Designing a nanobody against a PemK-like protein

The nanobody covers a surface of strands and loops on the PemK-like protein from Candidatus Wolfebacteria. Nonpolar side chains and accessible backbone make up much of this patch, bordered by charged residues, most of them positive. None of these binders has been made or tested, so every structure and binding effect is a computed prediction.

Target sequence: MSESAGTNTLGHLTKGNVIFWSGFEFYETGEKKDSLFLILTDVQNNCVLAIRATTKTEYFEKPSKIVKEFLLIQKGEEVVLPRKCVIDLNRIRELSVKKLKESWGKEIKKAGSVSDKTIHAIDKLVNSSKTIRRDWMRWILNSA

Starting nanobody: EVQLVESGGGLVQAGGSLRLSCVASGIRLEDHMMAWYRQPPGNERDWVATIIMRSTDYADSVKGRFTVSRDNAKNTLYLQMNSLEPEDTATYYCWDVTNRIWGQGTLVTVSS

Predicted starting complex, target first:
């Protein structure tokens, strides 16, 4: 029986960490999919902001896109994200720390962290974003 | 102190099979994202396979031929390699993605 999930969860929920969520259920479709989430913030008000890394990159590479608020991560750039994937800033999610703690050690574990290069690239995109809520922008950019 | 020790490498003929092992100490493998990488002679390290909890993923070049698994009781990560090809010749590394720690590597040579 693991005792670490309840005592260490806040330490795992810091900007740049990646968590693995087994069988994450998409609200819109009910589909369940093993997913990697990049944590964008420190904890505030029992929540963090996060983005699921998607390997379905074809949409983001189409020439007709006018506004590009995403980060493409090539294969080999991040060991915690081994496939080519996209961090889509139009898909930021607010995650409840209470719910994360309930699933920790069961469906959720820390996978690792992204490099400072990736964090810096995300911060630049957030700082210039025209679609992200202003309070979320401040939260992301002020998280260490 | 975390240590990862690979073994099971060697010389094998094309079409053959080989099973690599990575014994971990200082961590519980079941709590970490683990991977296999390989470095062909004169080339950079390439991702081979990843395992976290019950989820596995593979590079396209090895999918269907290689299987990553682990035995939590023995704290050991495995890579079963079937239908080996000369292009699979490389030093294979166990990688603790969560802690960013590499093993020492084990050499696999596939002869034609």
């Amino acid at each position: 029986m693991s005792e670490s999930a309840g005592t260490n969860t806040l330490g795992h929920l810091t900007k740049g960490n990646v968590i693995f969520w087994s069988g994450f259920e998409f609200y819109e479709t009910g589909e369940k999919k093993d997913s990697l989430f990049l944590i964008l913030t420190d904890v505030q008000n029992n929540c963090v902001l996060a983005i699921r890394a998607t390997t379905k990159t074809e949409y983001f590479e189409k020439p007709s896109k006018i506004v590009k608020e995403f980060l493409l991560i090539q294969k080999g750039e991040e060991v915690v994200l081994p496939r080519k994937c996209v961090i889509d800033l139009n898909r930021i999610r607010e995650l409840s720390v209470k719910k994360l703690k309930e699933s920790w050690g069961k469906e959720i574990k820390k996978a690792g962290s992204v490099s400072d290069k990736t964090i810096h690239a995300i911060d630049k995109l957030v700082n210039s974003s025209k679609t992200i809520r202003r309070d979320w922008m401040r939260w992301i950019l002020n998280s260490a | 102190e975390v240590q990862l020790v690979e073994s099971g490498g060697g010389l094998v003929q094309a079409g053959g099979s080989l099973r690599l092992s990575c014994v971990a100490s200082g961590i519980r493998l079941e709590d970490h994202m683990m991977a296999w990488y390989r470095q062909p002679p004169g080339n950079e390290r390439d991702w081979v396979a990843t395992i976290i909890m019950r989820s596995t993923d593979y590079a396209d070049s090895v999918k269907g031929r290689f299987t990553v698994s682990r035995d939590n009781a023995k704290n050991t990560l495995y890579l079963q390699m079937n239908s080996l090809e000369p292009e699979d010749t490389a030093t294979y590394y166990c990688w603790d993605v969560t802690n960013r720690i590499w093993g020492q590597g084990t050499l696999v040579t596939v002869s034609s």

Numbering runs sequentially along each chain, not by an antibody scheme, and residues are the binder's unless marked as the target's. Each mutant is built on and compared with the reference, the best design so far, initially the starting nanobody.

In that design, Asp31 forms a salt bridge with target Lys109, Ser55 touches target Phe20 and hydrogen-bonds to target Asp34, and the Tyr58 backbone bonds to target Arg83. Does D31L+S55D+Y58L at least match the reference? No, it is predicted to fall far short. No reliable pose emerges, but Asp55 may be repelled by target Asp34.

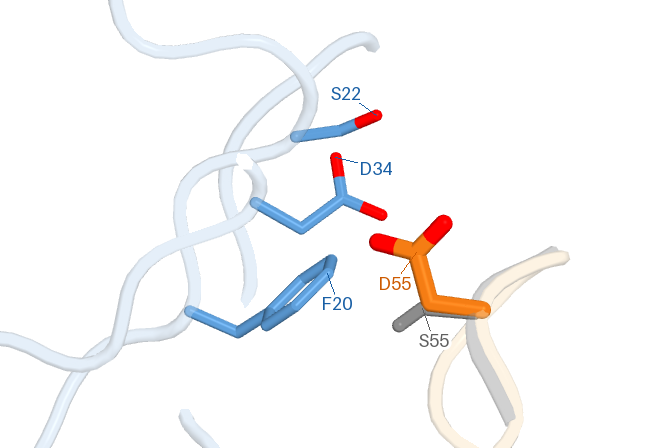
S55D laid onto the reference pose, with the old side chain gray, the new one orange, and target Phe20, Ser22 and Asp34 blue. Each close-up shows one of several predicted models, with close polar atoms joined by dashes; the text counts only contacts that most of the models share.

S55L+V97E changes the same CDR2 serine and CDR3's Val97, which rests on target Val79 and Val80. Does this mutant bind more tightly? No, far less tightly in the prediction. Leu55 keeps target Phe20 but loses target Asp34, and among other shifts Trp47 and Tyr58 let go of target Arg83. Glu97 still lies against the valines, where shielding its charge from water is probably costly.

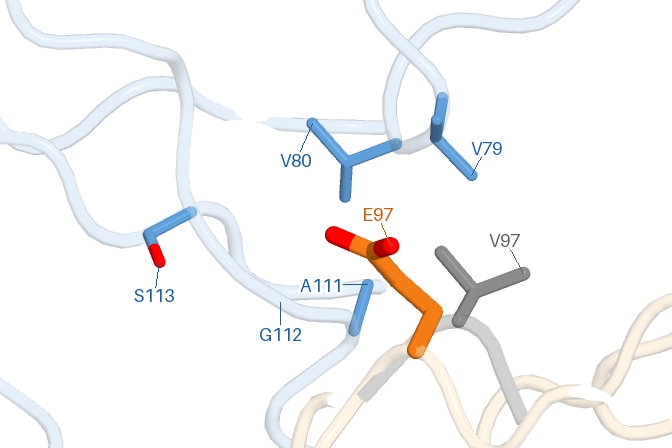
V97E with target Val79, Val80 and Ala111.

Arg100 in CDR3 hydrogen-bonds to target Ser113 and to the backbone of target Ser113 and Val114. Would D31K+R100L, which also replaces the acid paired with target Lys109, strengthen the grip? No, the predicted grip weakens greatly, leaving no trustworthy pose. Lys31 may repel the target lysine, and a leucine side chain cannot supply arginine's hydrogen bonds.

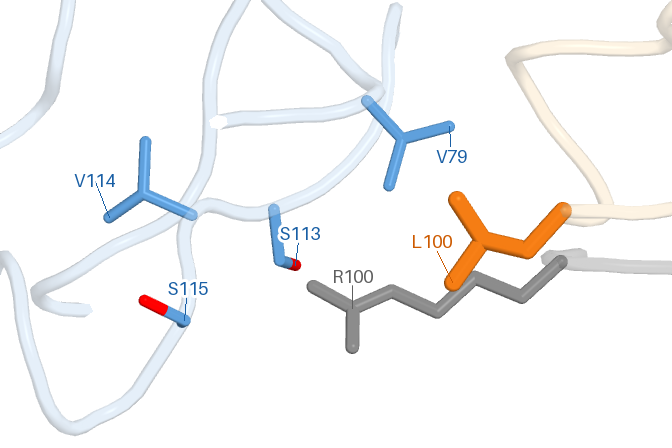
R100L with target Ser113, Val114 and Ser115.

In CDR2, Ile52 contacts target Phe20 and Ala111, while Met53 lies against target Phe20, Glu107 and Lys109. Is D31G+I52L+M53E, which also removes Asp31's salt bridge, the better binder? No, it is predicted to be much worse. Its placement is uncertain, though a charged Glu53 seems a poor partner for the target's aromatic ring.

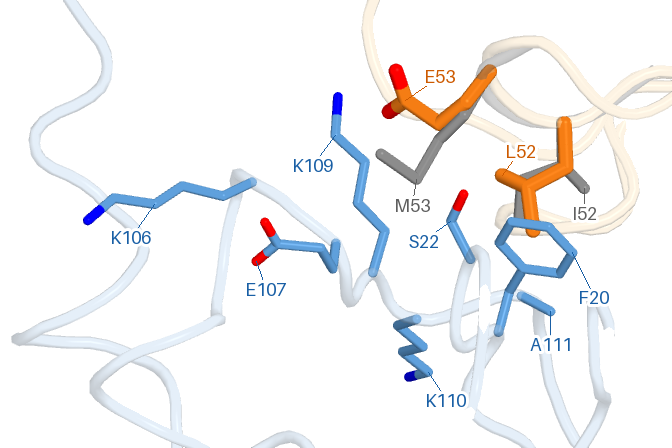
M53E and I52L on the reference pose, with target Phe20, Glu107, Lys109 and Ala111.

Ile52 and Ser55 both touch target Phe20. Does the nanobody bind better with I52W+S55R? No, it is computed to bind far worse, with no dependable pose. Tryptophan may be too large for position 52, although Arg55 could also be responsible.

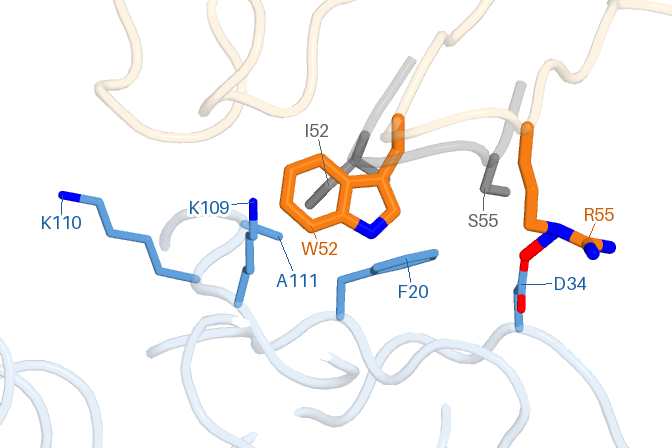
I52W and S55R with target Phe20, Asp34 and Ala111.

Tyr58 bonds through its backbone to target Arg83, and Trp95 in CDR3 leans on target Val79. Would Y58Q+W95R be an upgrade? Yes, a predicted upgrade, and it becomes the reference. Gln58 keeps the backbone bond, which needs no particular side chain. Arg95 still touches target Val79, now joined by framework Tyr37. That added packing may help, but neither mutation can be credited alone.

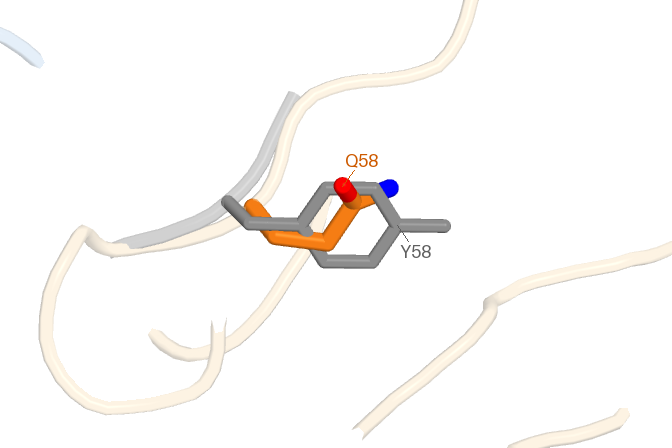
Y58Q, with no target residue near enough to draw.

In CDR2, Thr50 grazes target Pro82 and Asp57 forms a salt bridge with target Arg83. Is T50I+D57N at least as good as the new reference? No, its predicted binding falls far below, and its pose is unresolved. Neutral asparagine gives up the charge pairing, and isoleucine may crowd the target proline.

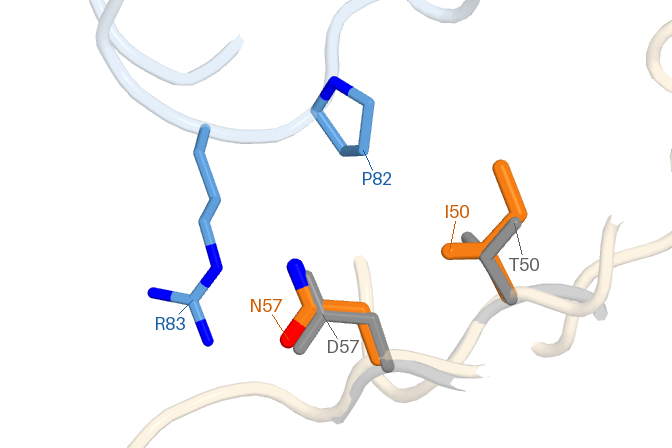
D57N and T50I on the reference pose, with target Pro82 and Arg83.

Asp31 pairs with target Lys109, Asp57 pairs with target Arg83, and Arg95 touches target Val79. Does D31P+D57E+R95S bind more tightly? Yes, it is predicted to, and all three mutations enter the reference. Glu57 keeps its salt bridge, Pro31 only brushes target Lys109 and Lys110, and Ser95 makes no lasting contact. Glu30 trades its backbone bond to target Lys109 for a salt bridge, framework Asp46 pairs with target Lys75, and Met33 reaches target Leu36. The benefit may come from these gains at unmutated positions.

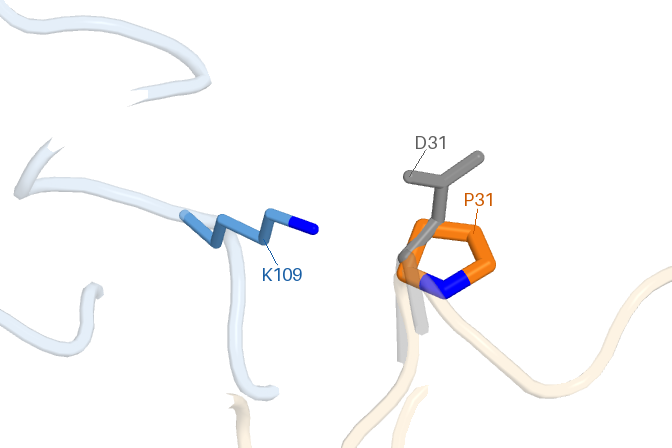
D31P with target Lys109.

Thr98 in CDR3 sits against target Lys110 and Ala111, bonding to that alanine's backbone through both its own backbone and its hydroxyl. Ser55 still meets target Phe20 and Asp34. Would S55P+T98V strengthen the hold? No, the modelled hold is much weaker, with no convincing pose. Valine has threonine's shape without the hydroxyl, and proline may distort CDR2.

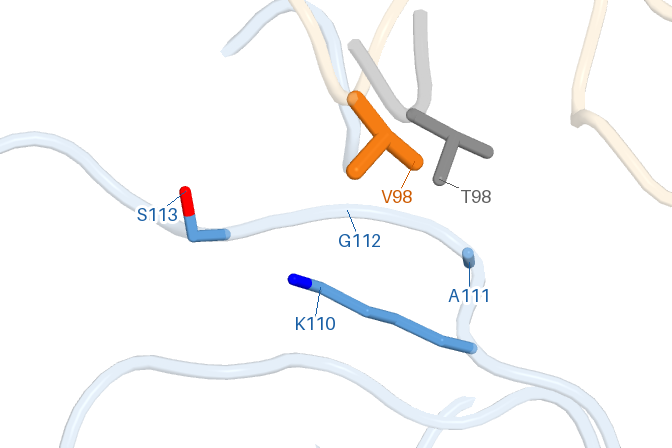
T98V on the reference pose, with target Lys110, Ala111 and Gly112.

Met33 in CDR1 nestles among target Leu36, Val80 and Ala111, whereas Pro31 and Ser95 hardly engage the target. Is P31E+M33R+S95W the better binder? No, it is predicted to be far worse and cannot be placed reliably. The starting design accommodates Trp95, so a likelier cause is Arg33 bringing charge into a nonpolar patch.

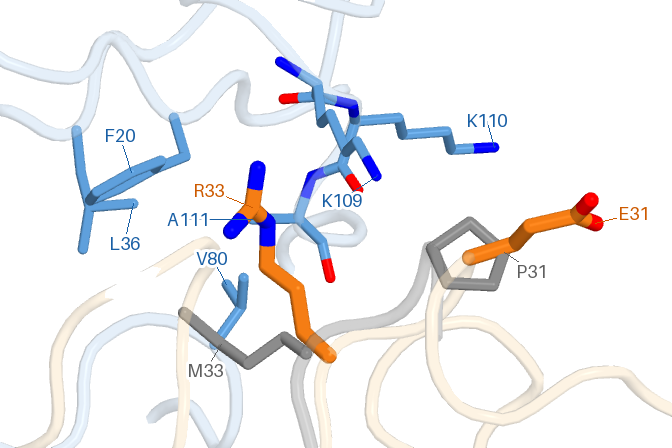
M33R and P31E on the reference pose, with target Leu36, Val80, Lys109 and Ala111.

The Gln58 backbone bonds to target Arg83, and Val97 covers target Val79 and Val80. Does Q58M+V97Y improve binding? No, computed binding is much worse, and no clear pose results. Since position 58 binds through its backbone, the bulk of Tyr97 is the more plausible problem.

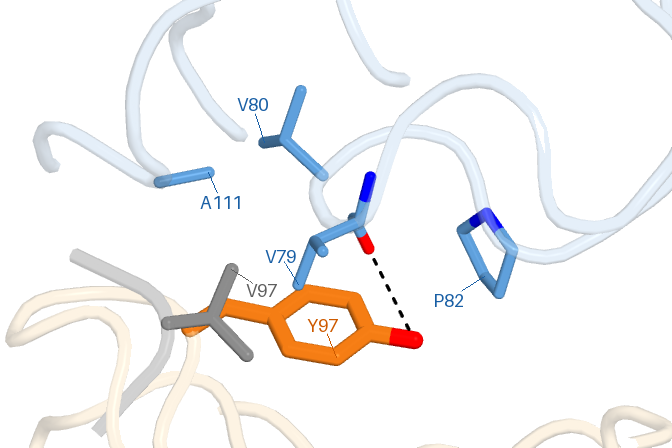
V97Y with target Val79, Val80, Pro82 and Ala111.

Glu57 pairs with target Arg83, and Arg100 bonds to target Ser113 and Val114. Would swapping in E57H+R100E be an upgrade? No, it is a large predicted downgrade, with the pose left in doubt. Histidine lacks the negative charge for the salt bridge, and glutamate cannot donate hydrogen bonds to backbone carbonyls, so either could contribute.

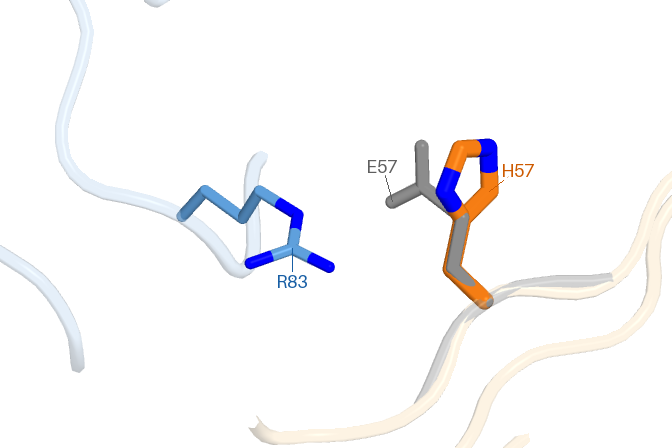
E57H on the reference pose, with target Arg83.

Glu30 and Glu57 pair with target Lys109 and Arg83 respectively, and Val97 contacts target Val79 and Val80. Does E30L+E57D+V97T clear the bar set by the reference? No, it is predicted to fall short. Asp57 preserves its bridge, but Leu30 merely skims target Lys109, Thr97 loses target Val80, and Met33 leaves target Leu36. The lost charge pair and thinner packing probably share the cost.

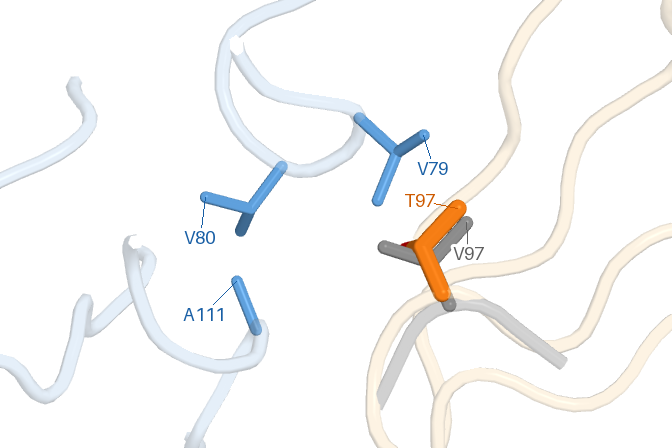
V97T with target Val79, Val80 and Ala111.

Pro31 brushes target Lys109 and Lys110, His32 has no stable contact, and Ser55 touches target Phe20 and bonds to target Asp34. Does P31D+H32P+S55W bind more tightly? No, about as tightly in the prediction, so the reference stays. Trp55 lies against target Phe20 and Asp34, perhaps making up in packing for the lost hydrogen bond. Pro32 stays disengaged, Asp31 only grazes target Lys109, and Glu30's bridge to that lysine reverts to a backbone bond.

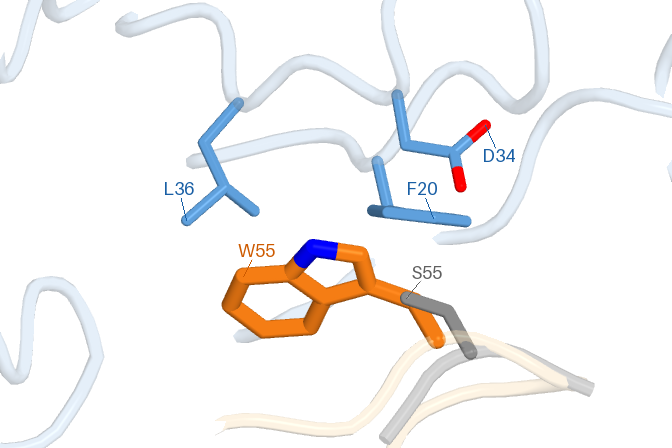
S55W with target Phe20, Asp34 and Leu36.

Met33 contacts target Leu36, Val80 and Ala111, Glu57 pairs with target Arg83, and Thr98 bonds to target Ala111. Would M33K+E57Q+T98F strengthen the grip? No, it is expected to weaken it sharply. No pose is credible, and each mutation is suspect: lysine puts charge against nonpolar surface, glutamine cannot form the bridge, and phenylalanine replaces a hydroxyl with bulk.

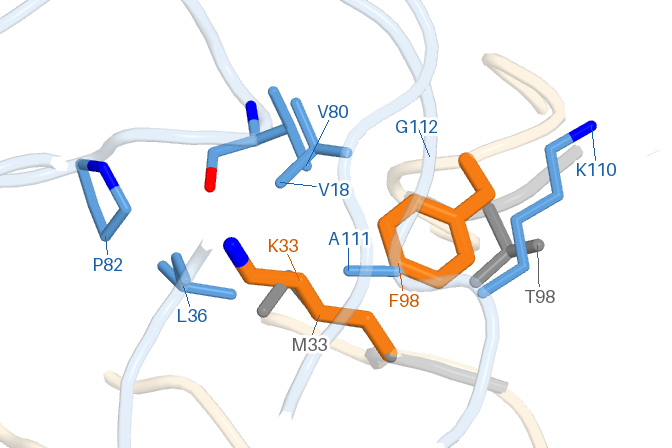
T98F and M33K on the reference pose, with target Leu36, Val80, Lys110 and Ala111.

Met53 rests on target Phe20, Glu107 and Lys109, and the Gln58 backbone holds target Arg83. Is M53Y+Q58W the better binder? No, it is predicted to be worse. Trp58 retains the backbone bond, while Tyr53 exchanges target Glu107 for target Ser22, and Ser55 loses its bond to target Asp34. A rigid ring may fit here less well than flexible methionine.

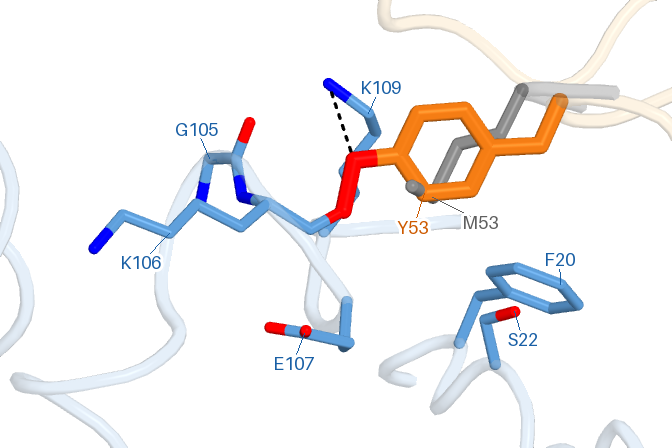
M53Y with target Phe20, Ser22, Glu107 and Lys109.

P31A+M53L+V97N replaces the proline skirting target Lys109, the methionine on target Phe20, and the valine on target Val79 and Val80. Does the nanobody bind better? No, modelled binding is worse. Ala31 remains marginal, Leu53 keeps methionine's partners and adds target Ile108, and Asn97 bonds to the backbone of target Val79 but loses target Val80. Glu30's bridge disappears, Tyr37 leaves target Val79, and Met33 trades target Leu36 for target Pro82. The new contacts apparently do not repay these losses.

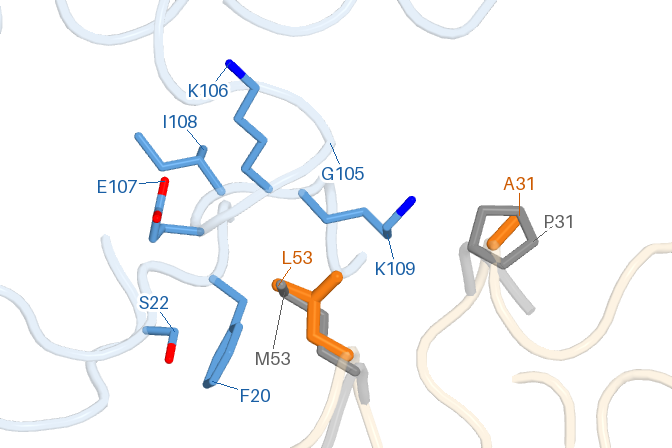
M53L and P31A with target Phe20, Glu107, Ile108 and Lys109.

Thr50 just reaches target Pro82, Ile52 contacts target Phe20 and Ala111, and Thr98 bonds to that alanine. Would T50I+I52L+T98V be an upgrade? No, it is a steep predicted downgrade, with no firm pose to explain it. Losing the Thr98 hydroxyl is a plausible cause, but each of these mutations also appears in another poor mutant, and none is tried alone.

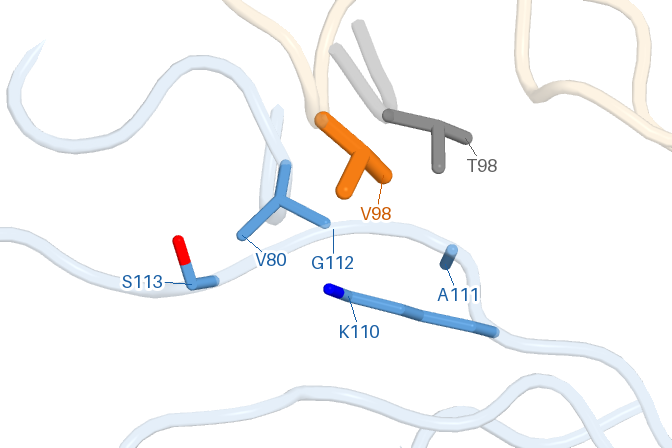
T98V on the reference pose, with target Val80, Lys110 and Ala111.

The best design overall carries D31P+D57E+Y58Q+W95S relative to the start. It is predicted to bind better than the starting nanobody, and its interface is modelled with confidence.

Final nanobody: EVQLVESGGGLVQAGGSLRLSCVASGIRLEPHMMAWYRQPPGNERDWVATIIMRSTEQADSVKGRFTVSRDNAKNTLYLQMNSLEPEDTATYYCSDVTNRIWGQGTLVTVSS

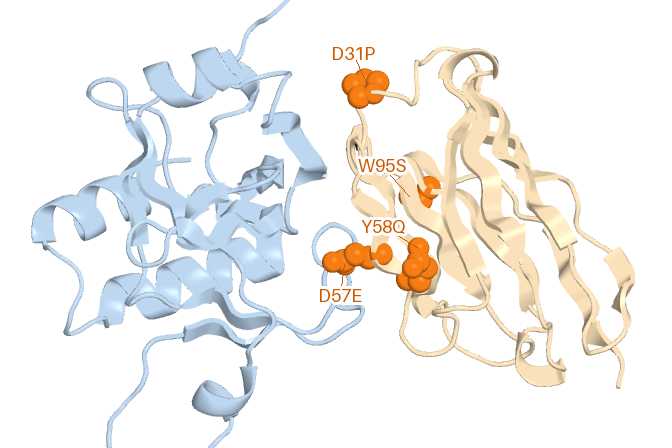
The final complex, with the target pale blue, the binder pale orange, and side chains that differ from the start as orange spheres.

Because the mutations come in groups, preferences at single positions are inferences. The predictions favor a core of moderately sized nonpolar side chains: Met33 on target Leu36, Val80 and Ala111, Ile52 and Met53 on target Phe20, and Val97 on target Val79 and Val80. Framework aromatics extend it, with Tyr37 and Trp102 on target Val79 and Trp47 on target Pro82 and Arg83.

Around that core they favor Thr98 and Arg100 as hydrogen-bond donors to the target backbone, and acids facing the target's positive residues: Glu30 at target Lys109, Asp46 at target Lys75, and Asp60 with either acid at position 57 at target Arg83. Positions 31, 55, 58 and 95 allow some variety. The predictions disfavor mutants that put charge or large rings at positions 33, 52, 53 or 97, make position 97 polar, remove the acid at 57, or strip the hydrogen-bond donors from 98 and 100.